The starting design is a nanobody (VHH) modelled against a mostly helical face of S-adenosylmethionine decarboxylase from Candidatus Saccharibacteria. Every structure and binding effect described here is a computational prediction, not a measurement.

Target sequence: MQMEQVQALIFTIRQADTTRLDDLAYAEKTVHTLAELAGLHALESVSHQFSPQGVSVSLLLAESHATIHTWPESRGAYLSIATCRPLSEDTIETLRQAIADAFYTNTITIESAIL

Starting design: EVQLVESGGGLVQPGGSLRLSCAASDYTFSTNILGWYRQAPGKGREFVAAISRSGTTNYADSVKGRFTISRDNSKNTVYLQMNSLRAEDTAVYYCAAFDFGRYPDIYWGQGTQVTVSS

A model of the two together, with the target as the first chain:
Amino acid sequence: MQMEQVQALIFTIRQADTTRLDDLAYAEKTVHTLAELAGLHALESVSHQFSPQGVSVSLLLAESHATIHTWPESRGAYLSIATCRPLSEDTIETLRQAIADAFYTNTITIESAIL
Amino acid sequence: EVQLVESGGGLVQPGGSLRLSCAASDYTFSTNILGWYRQAPGKGREFVAAISRSGTTNYADSVKGRFTISRDNSKNTVYLQMNSLRAEDTAVYYCAAFDFGRYPDIYWGQGTQVTVSS
């Protein structure tokens, strides 16, 4: 076996719905659902609700991880996915549409790198 | 509760074709991302194909060029056309509906068996 290449994706989410950005259960379920859509299998998660607002979710996947960190005060979040099986451009676009639906925004920028 | 029902599975020879259908009762697909997944005996569930609300499709590498996902919102149905079937395609095939805007959740069908055998 050889060490696999890793794709790193960051979705920068802006102008998002603040109630959903501050909802730990919602964010956790959203990251799980996105991982499943991408064909990535979740193992465990840790999460934290910050005071006065904001959430962090880290999801351990079979071969990688996915995270979201939110700043409701700025109406923004960073959602990152690392995977050993680089996702196609079409899959990445499908994820963008899912994120847009989940956080009620179309203001999403995407950066990717193969590592 | 949302119920998804797959149909169209069966036994087929290598190189053959099958068309799977999945329909929902009491639930409208038109705003969902829809997908097909499969699980072979002793293995985990694996992604096969997905289609977004806008019609953008994506496929697992193992089926690209052989399988086609499509949707017909007027019939509240998603399809998987499977061509050039191989023994390794043998699995239970599940449709999935992804809801991100109301409840982030996945609705799964009961599964339909596809067996490719000579």

Residues are numbered sequentially along each chain, not by an antibody scheme. The binder's CDR3 sets Phe100 among target Thr33, Leu34, Leu37, Ala98, Asp101 and Ala102, while binder Phe98 and Ile33 also lean on target Leu37. CDR2 makes hydrogen bonds to target Thr94 and Gln97. Salt bridges join binder Arg45, Arg53 and Asp105 to target Glu36, Asp101 and Lys29, respectively. Each candidate is made from the working design, the best so far, and compared with it.

## Candidate 1: F100H/I106Y

F100H/I106Y gives a large predicted loss. Binder Phe100 normally occupies a largely nonpolar patch, and Ile106 rests on target Thr33 and Glu36. The candidate has no reliable pose, so its new contacts are unknown. A more polar ring at 100 or a bulkier residue at 106 could be responsible.

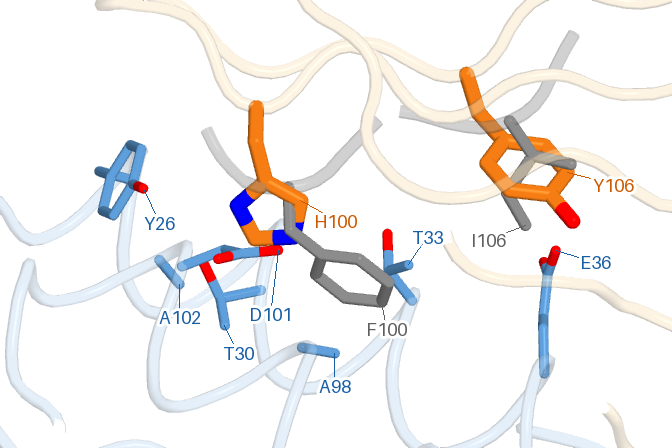
F100H/I106Y, with old side chains in gray, new ones in orange, and target residues including Thr33, Glu36 and Ala98 in blue. The close-ups each come from a single predicted structure, whose polar contacts are dashed; some don't hold up in repeat predictions, and the text doesn't count them.

## Candidate 2: F100K

F100K is predicted to be very harmful. Lysine keeps only the contact with target Asp101, giving up those the ring makes with Thr33, Leu34, Leu37, Ala98 and Ala102. A charged side chain probably suits this greasy surface poorly, even with an acid nearby.

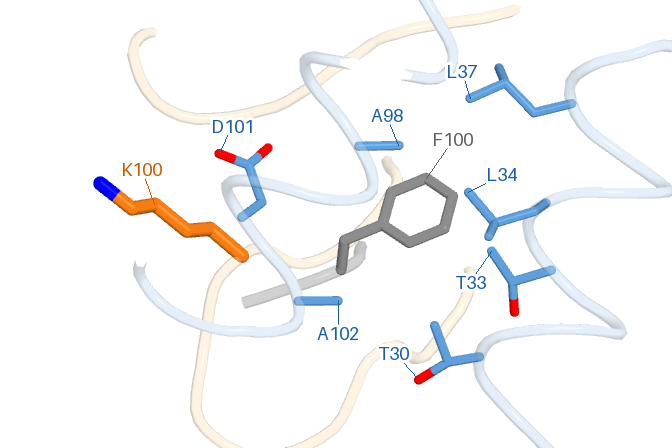
F100K among target Leu34, Leu37, Ala98 and Asp101.

## Candidate 3: D105L

D105L, in CDR3, is computed to be favorable. The aspartate's salt bridge to target Lys29 gives way to leucine contacts with target Tyr26, Lys29 and Thr30, and the backbone of binder Gly101 gains a hydrogen bond to target Arg20. In this pose, covering an aromatic ring and lysine's hydrocarbon stem may be worth more than the charge pair. D105L enters the working design.

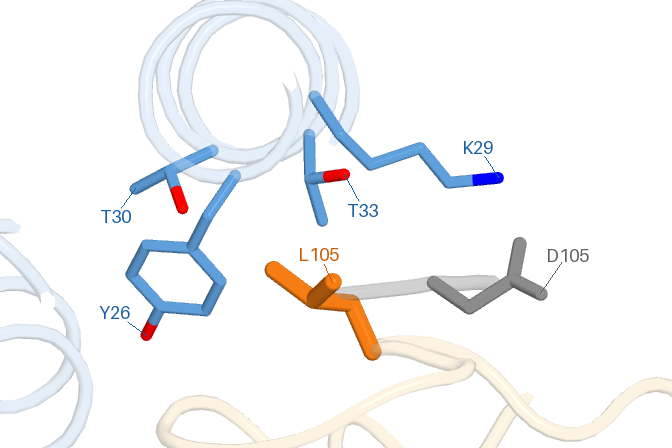
D105L beside target Tyr26, Lys29, Thr30 and Thr33.

## Candidate 4: S54G/F100K

A large predicted loss follows S54G/F100K, and the candidate cannot be placed with confidence. Binder Ser54 only grazes target Gln97 in the working design, whereas Phe100 is extensively engaged. The lysine is the likelier cause, given its earlier effect alone, though glycine may contribute.

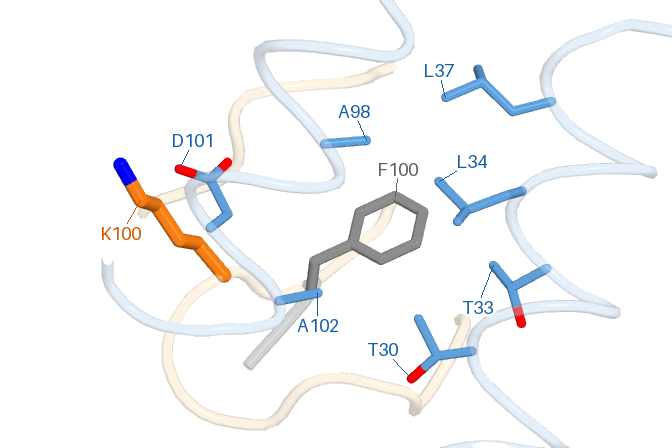
F100K, laid onto the earlier design's pose, near target Leu34, Leu37 and Ala98.

## Candidate 5: G101S

G101S is predicted to be harmful. Binder Gly101 makes backbone hydrogen bonds to target Arg20, Tyr26 and Tyr104, while serine merely brushes Arg20. The neighboring binder Phe100 also loses target Leu34 and Leu37, suggesting that the loop settles differently and draws the ring off part of its patch.

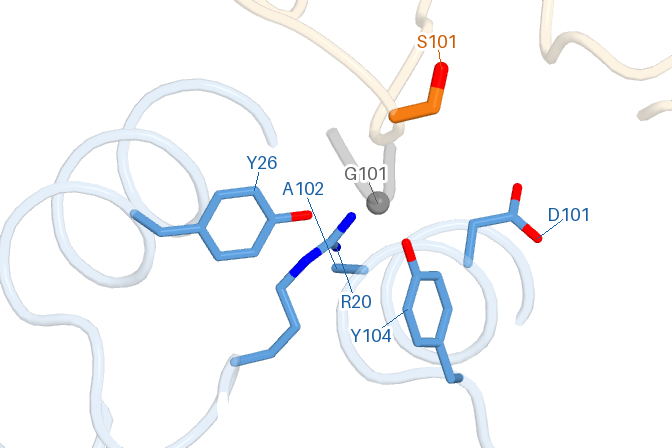
G101S with target Arg20, Tyr26, Asp101 and Tyr104.

## Candidate 6: F98T

F98T is computed to be strongly unfavorable. Binder Phe98 spans target Thr33 and Leu37, but threonine reaches only Leu37, and binder Phe100 loses target Leu34. With the rest of CDR3 unchanged, the shorter, more polar side chain probably leaves this helix less well covered.

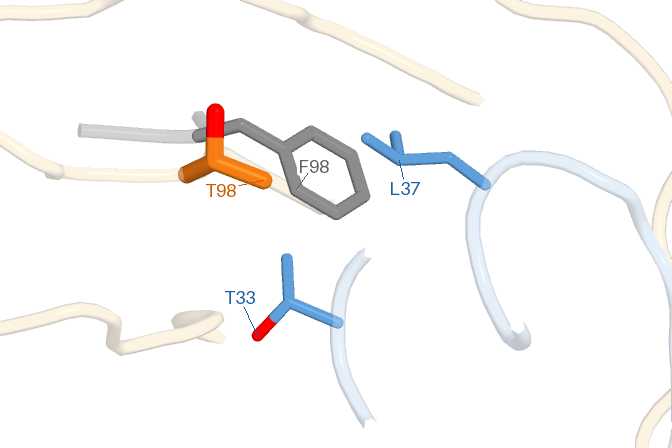
F98T facing target Thr33 and Leu37.

## Candidate 7: G101P/L105D

G101P/L105D brings a predicted loss. Proline, which has no backbone NH, touches target Asp101 and keeps the hydrogen bond to target Tyr104, but not those to Arg20 and Tyr26. Binder Asp105 recovers the salt bridge to target Lys29 at the expense of leucine's wider contacts. Since this undoes an earlier gain, proline's own effect is unclear.

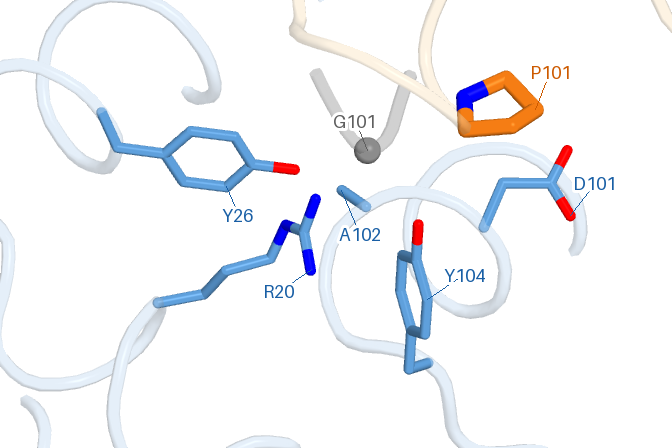
G101P near target Arg20, Tyr26, Asp101 and Tyr104.

## Candidate 8: I33M

I33M, in CDR1, is predicted to be very harmful. Methionine retains isoleucine's contacts with target Leu37, Thr94 and Ala98 and adds Gln97, so the local contacts do not explain the result. Farther away, binder Tyr103 and Leu105 lose interactions with target Tyr26. The compact, branched isoleucine may seat the binder better than a longer, flexible chain.

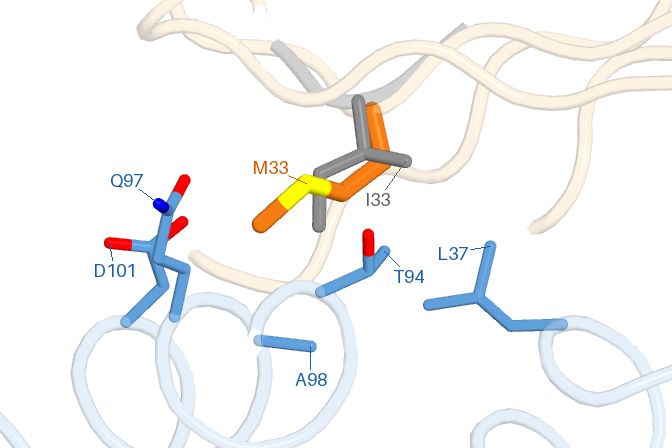
I33M against target Leu37, Thr94, Gln97 and Ala98.

## Candidate 9: F98L/L105T

For F98L/L105T, the predicted loss is large. Binder Leu98 still meets target Thr33 and Leu37, but Thr105 makes no lasting contact where leucine covers target Tyr26, Lys29 and Thr30. Binder Phe100 also comes away from target Leu34 and Leu37. Both side chains shrink, and either change could loosen CDR3.

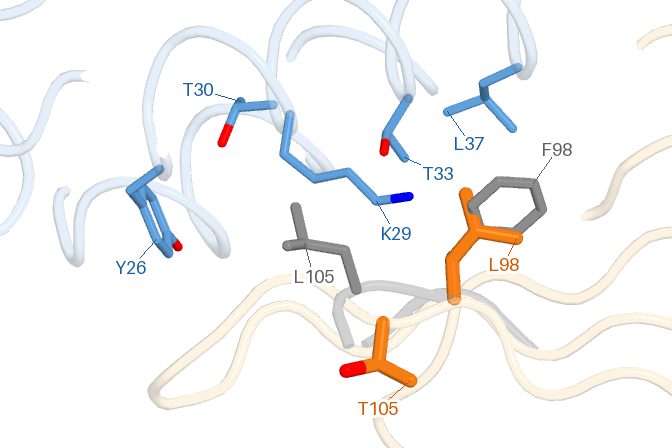
F98L/L105T along target Tyr26, Lys29, Thr30, Thr33 and Leu37.

## Candidate 10: F98V/F100M

F98V/F100M is predicted to be harmless, though no improvement, and is not kept. Binder Val98 holds target Leu37 but loses Thr33. Met100 keeps much of the ring's site, trading target Leu34 and Leu37 for Thr30 and a backbone hydrogen bond to Tyr26. The whole pose shifts, which may let this nonpolar pair compensate for the missing rings.

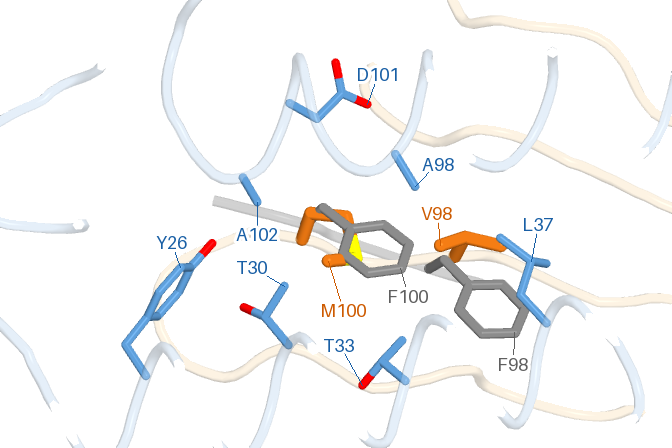
F98V/F100M with target Tyr26, Thr30, Thr33, Leu37 and Ala98.

## Candidate 11: S54E/L105N

S54E/L105N is computed to be about neutral, and the working design stands. Binder Glu54 lies more fully against target Gln97 than serine does, but near the like charge of target Glu93. Asn105 gives up leucine's packing and only skims target Lys29. New hydrogen bonds from binder Ser52 and Asn58 to target Gln97 and Thr94 may offset these costs.

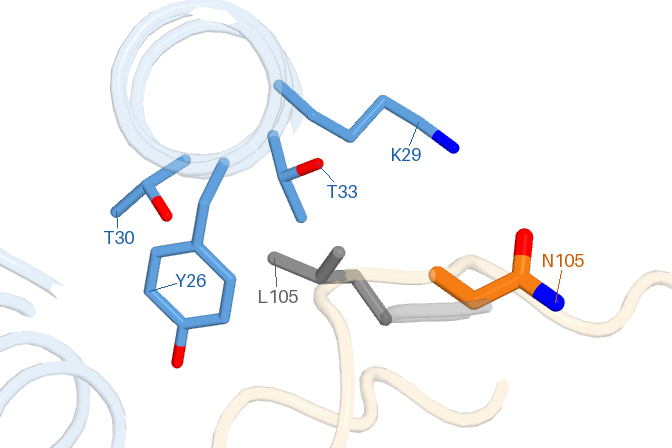
L105N beside target Tyr26, Lys29, Thr30 and Thr33.

## Candidate 12: A50V

A50V, in CDR2, produces a large predicted loss. Valine rests against target Leu37, which alanine hardly reaches, yet binder Tyr37 loses its packing against target Glu36, and binder Tyr103 and Leu105 lose interactions with target Tyr26. The extra bulk may nudge the binder out of position, although the contacts give no firm explanation.

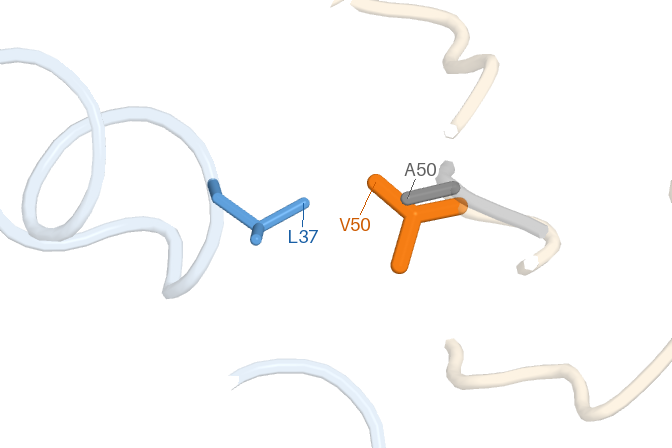
A50V next to target Leu37.

## Candidate 13: G101I

G101I is predicted to be helpful. Isoleucine adds packing against target Asp101 and keeps the backbone hydrogen bond to target Tyr104, while those to Arg20 and Tyr26 go. Binder Tyr37, Arg45 and Ser52 gain hydrogen bonds to target Leu37, His41 and Gln97, respectively, so the benefit may come partly from a resettled interface. G101I joins D105L in the working design.

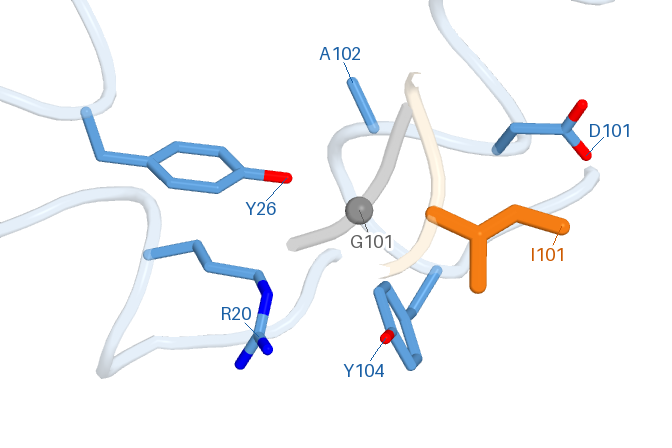
G101I among target Arg20, Tyr26, Asp101 and Tyr104.

## Candidate 14: F98L/I101F

F98L/I101F is computed to be highly unfavorable. Binder Leu98 keeps target Leu37 and exchanges Glu36 for Thr33. Phe101 adds contact with target Tyr104 and a backbone hydrogen bond to Arg20, but the recently gained bonds from binder Tyr37 and Arg45 disappear. Both candidates carrying F98L fare badly, which casts suspicion on it without isolating it.

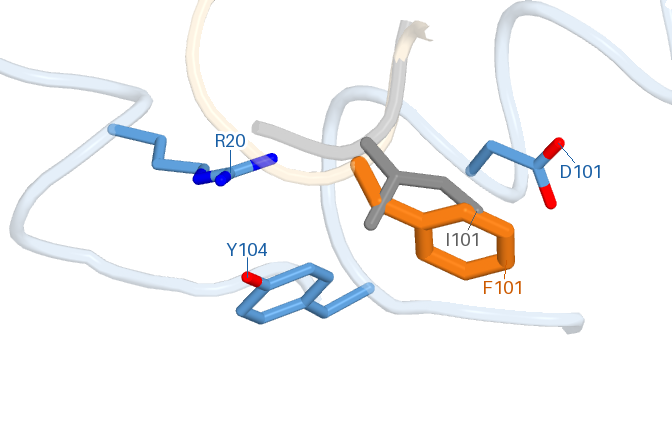
I101F with target Arg20, Asp101 and Tyr104.

## Candidate 15: N58S/L105N

N58S/L105N yields a predicted gain. Binder Ser58 stays against target Asp90 and Thr91 without asparagine's hydrogen bonds to Thr91 and Thr94. Binder Leu105 by now only grazes target Lys29 and Thr33, as does its replacement, so a polar residue probably sacrifices little. The contacts do not account for the gain, and neither mutation can be credited alone. Both are carried forward.

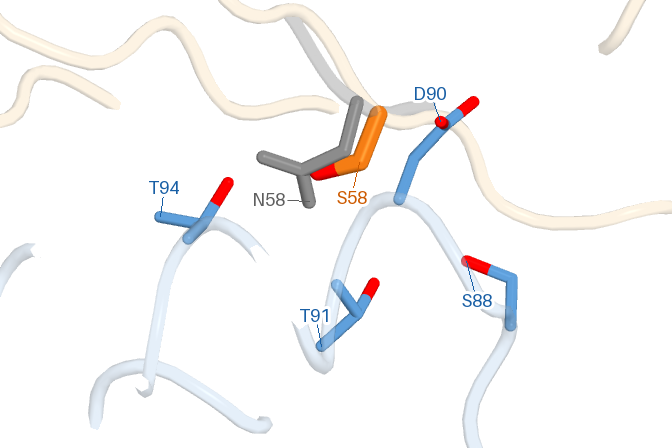
N58S near target Ser88, Asp90, Thr91 and Thr94.

## Candidate 16: N105D

N105D leaves predicted binding about unchanged and is not adopted. Aspartate turns asparagine's glancing contact with target Lys29 into a salt bridge, while binder Phe100 loses target Ala102. The charge pair may only just repay the cost of taking both groups partly out of water.

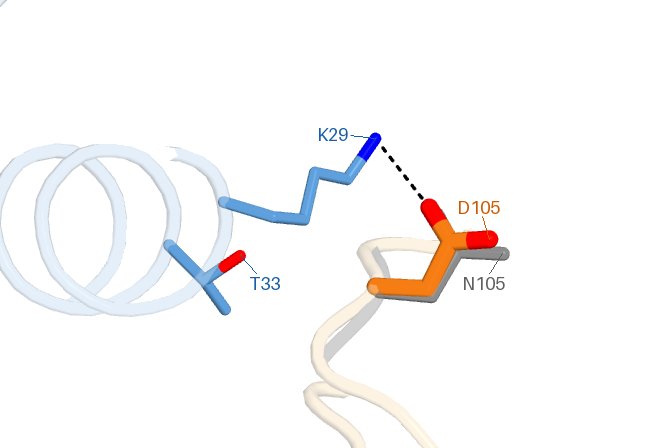
N105D facing target Lys29 and Thr33.

## Candidate 17: I33L/S52Q

I33L/S52Q is computed to be unfavorable. Binder Leu33 holds target Leu37 and Thr94 but loses Ala98. Gln52 touches target Gln97 without serine's hydrogen bond, and binder Ser54 and Thr56 lose their bonds to it too. Altered branching at 33 or crowding of this polar network could explain the loss.

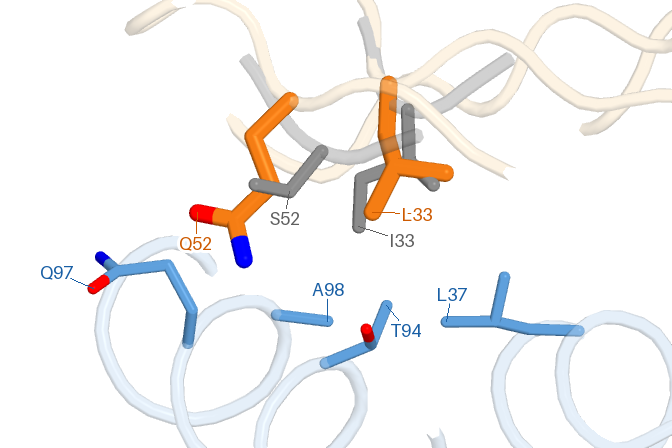
I33L/S52Q against target Leu37, Thr94, Gln97 and Ala98.

## Candidate 18: S54T

S54T is predicted to be harmless but offers no gain, so serine stays. Threonine preserves the hydrogen bond to target Gln97 and adds some packing against it. The shared hydroxyl probably does the same job, with little benefit from the extra methyl.

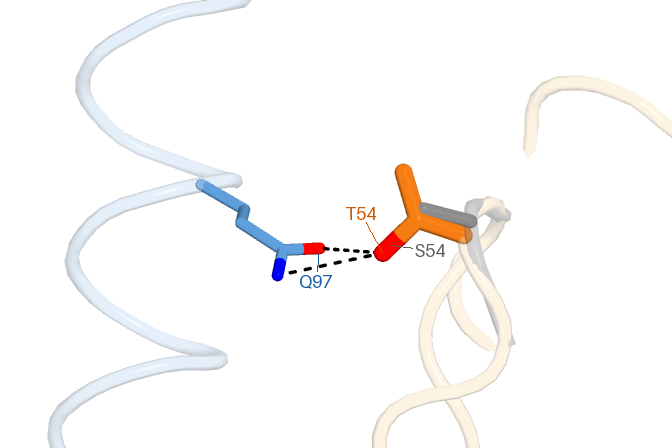
S54T beside target Gln97.

## The resulting design

The best design overall is candidate 15, which carries N58S/G101I/D105N relative to the start. It shows a large predicted gain over the starting design, and its interface is modelled with confidence.

Final sequence: EVQLVESGGGLVQPGGSLRLSCAASDYTFSTNILGWYRQAPGKGREFVAAISRSGTTSYADSVKGRFTISRDNSKNTVYLQMNSLRAEDTAVYYCAAFDFIRYPNIYWGQGTQVTVSS

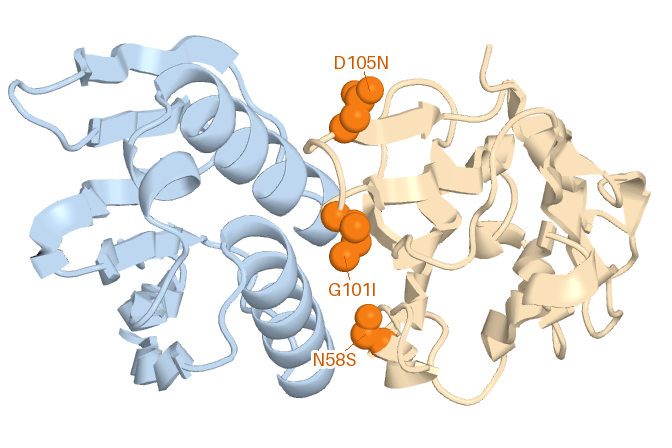
The whole final complex, with the target in pale blue, the binder in pale orange, and the side chains changed by N58S/G101I/D105N as orange spheres.

## What the target wants

The predictions favor a nonpolar core of binder Ile33, Phe98 and Phe100 around target Leu37, with Phe100 reaching across to target Leu34, Ala98 and Ala102. Val98 with Met100 is tolerated as a pair, in a shifted pose. Next to this core, isoleucine at binder 101 lies against target Asp101 and is preferred to glycine or serine. Binder Tyr103, Pro104 and Ile106 cover the target helix from Tyr26 to Glu36.

In CDR2, the favored design has small hydroxyl side chains at 52, 54 and 56 bonding to target Gln97, Ser58 against target Asp90 and Thr91, and Arg53 paired with target Asp101. Binder position 105 depends on context: leucine helps in the starting design, while asparagine and aspartate serve about equally in the final one, so the salt bridge to target Lys29 appears optional.

The predictions argue against lysine at binder 100, threonine at 98, serine at 101, methionine at 33 and valine at 50. Leucine at 33 or 98 and glutamine at 52 are suspect, though seen only in combinations. Above all, they favor keeping the core well seated, since an added contact often fails to make up for those lost elsewhere.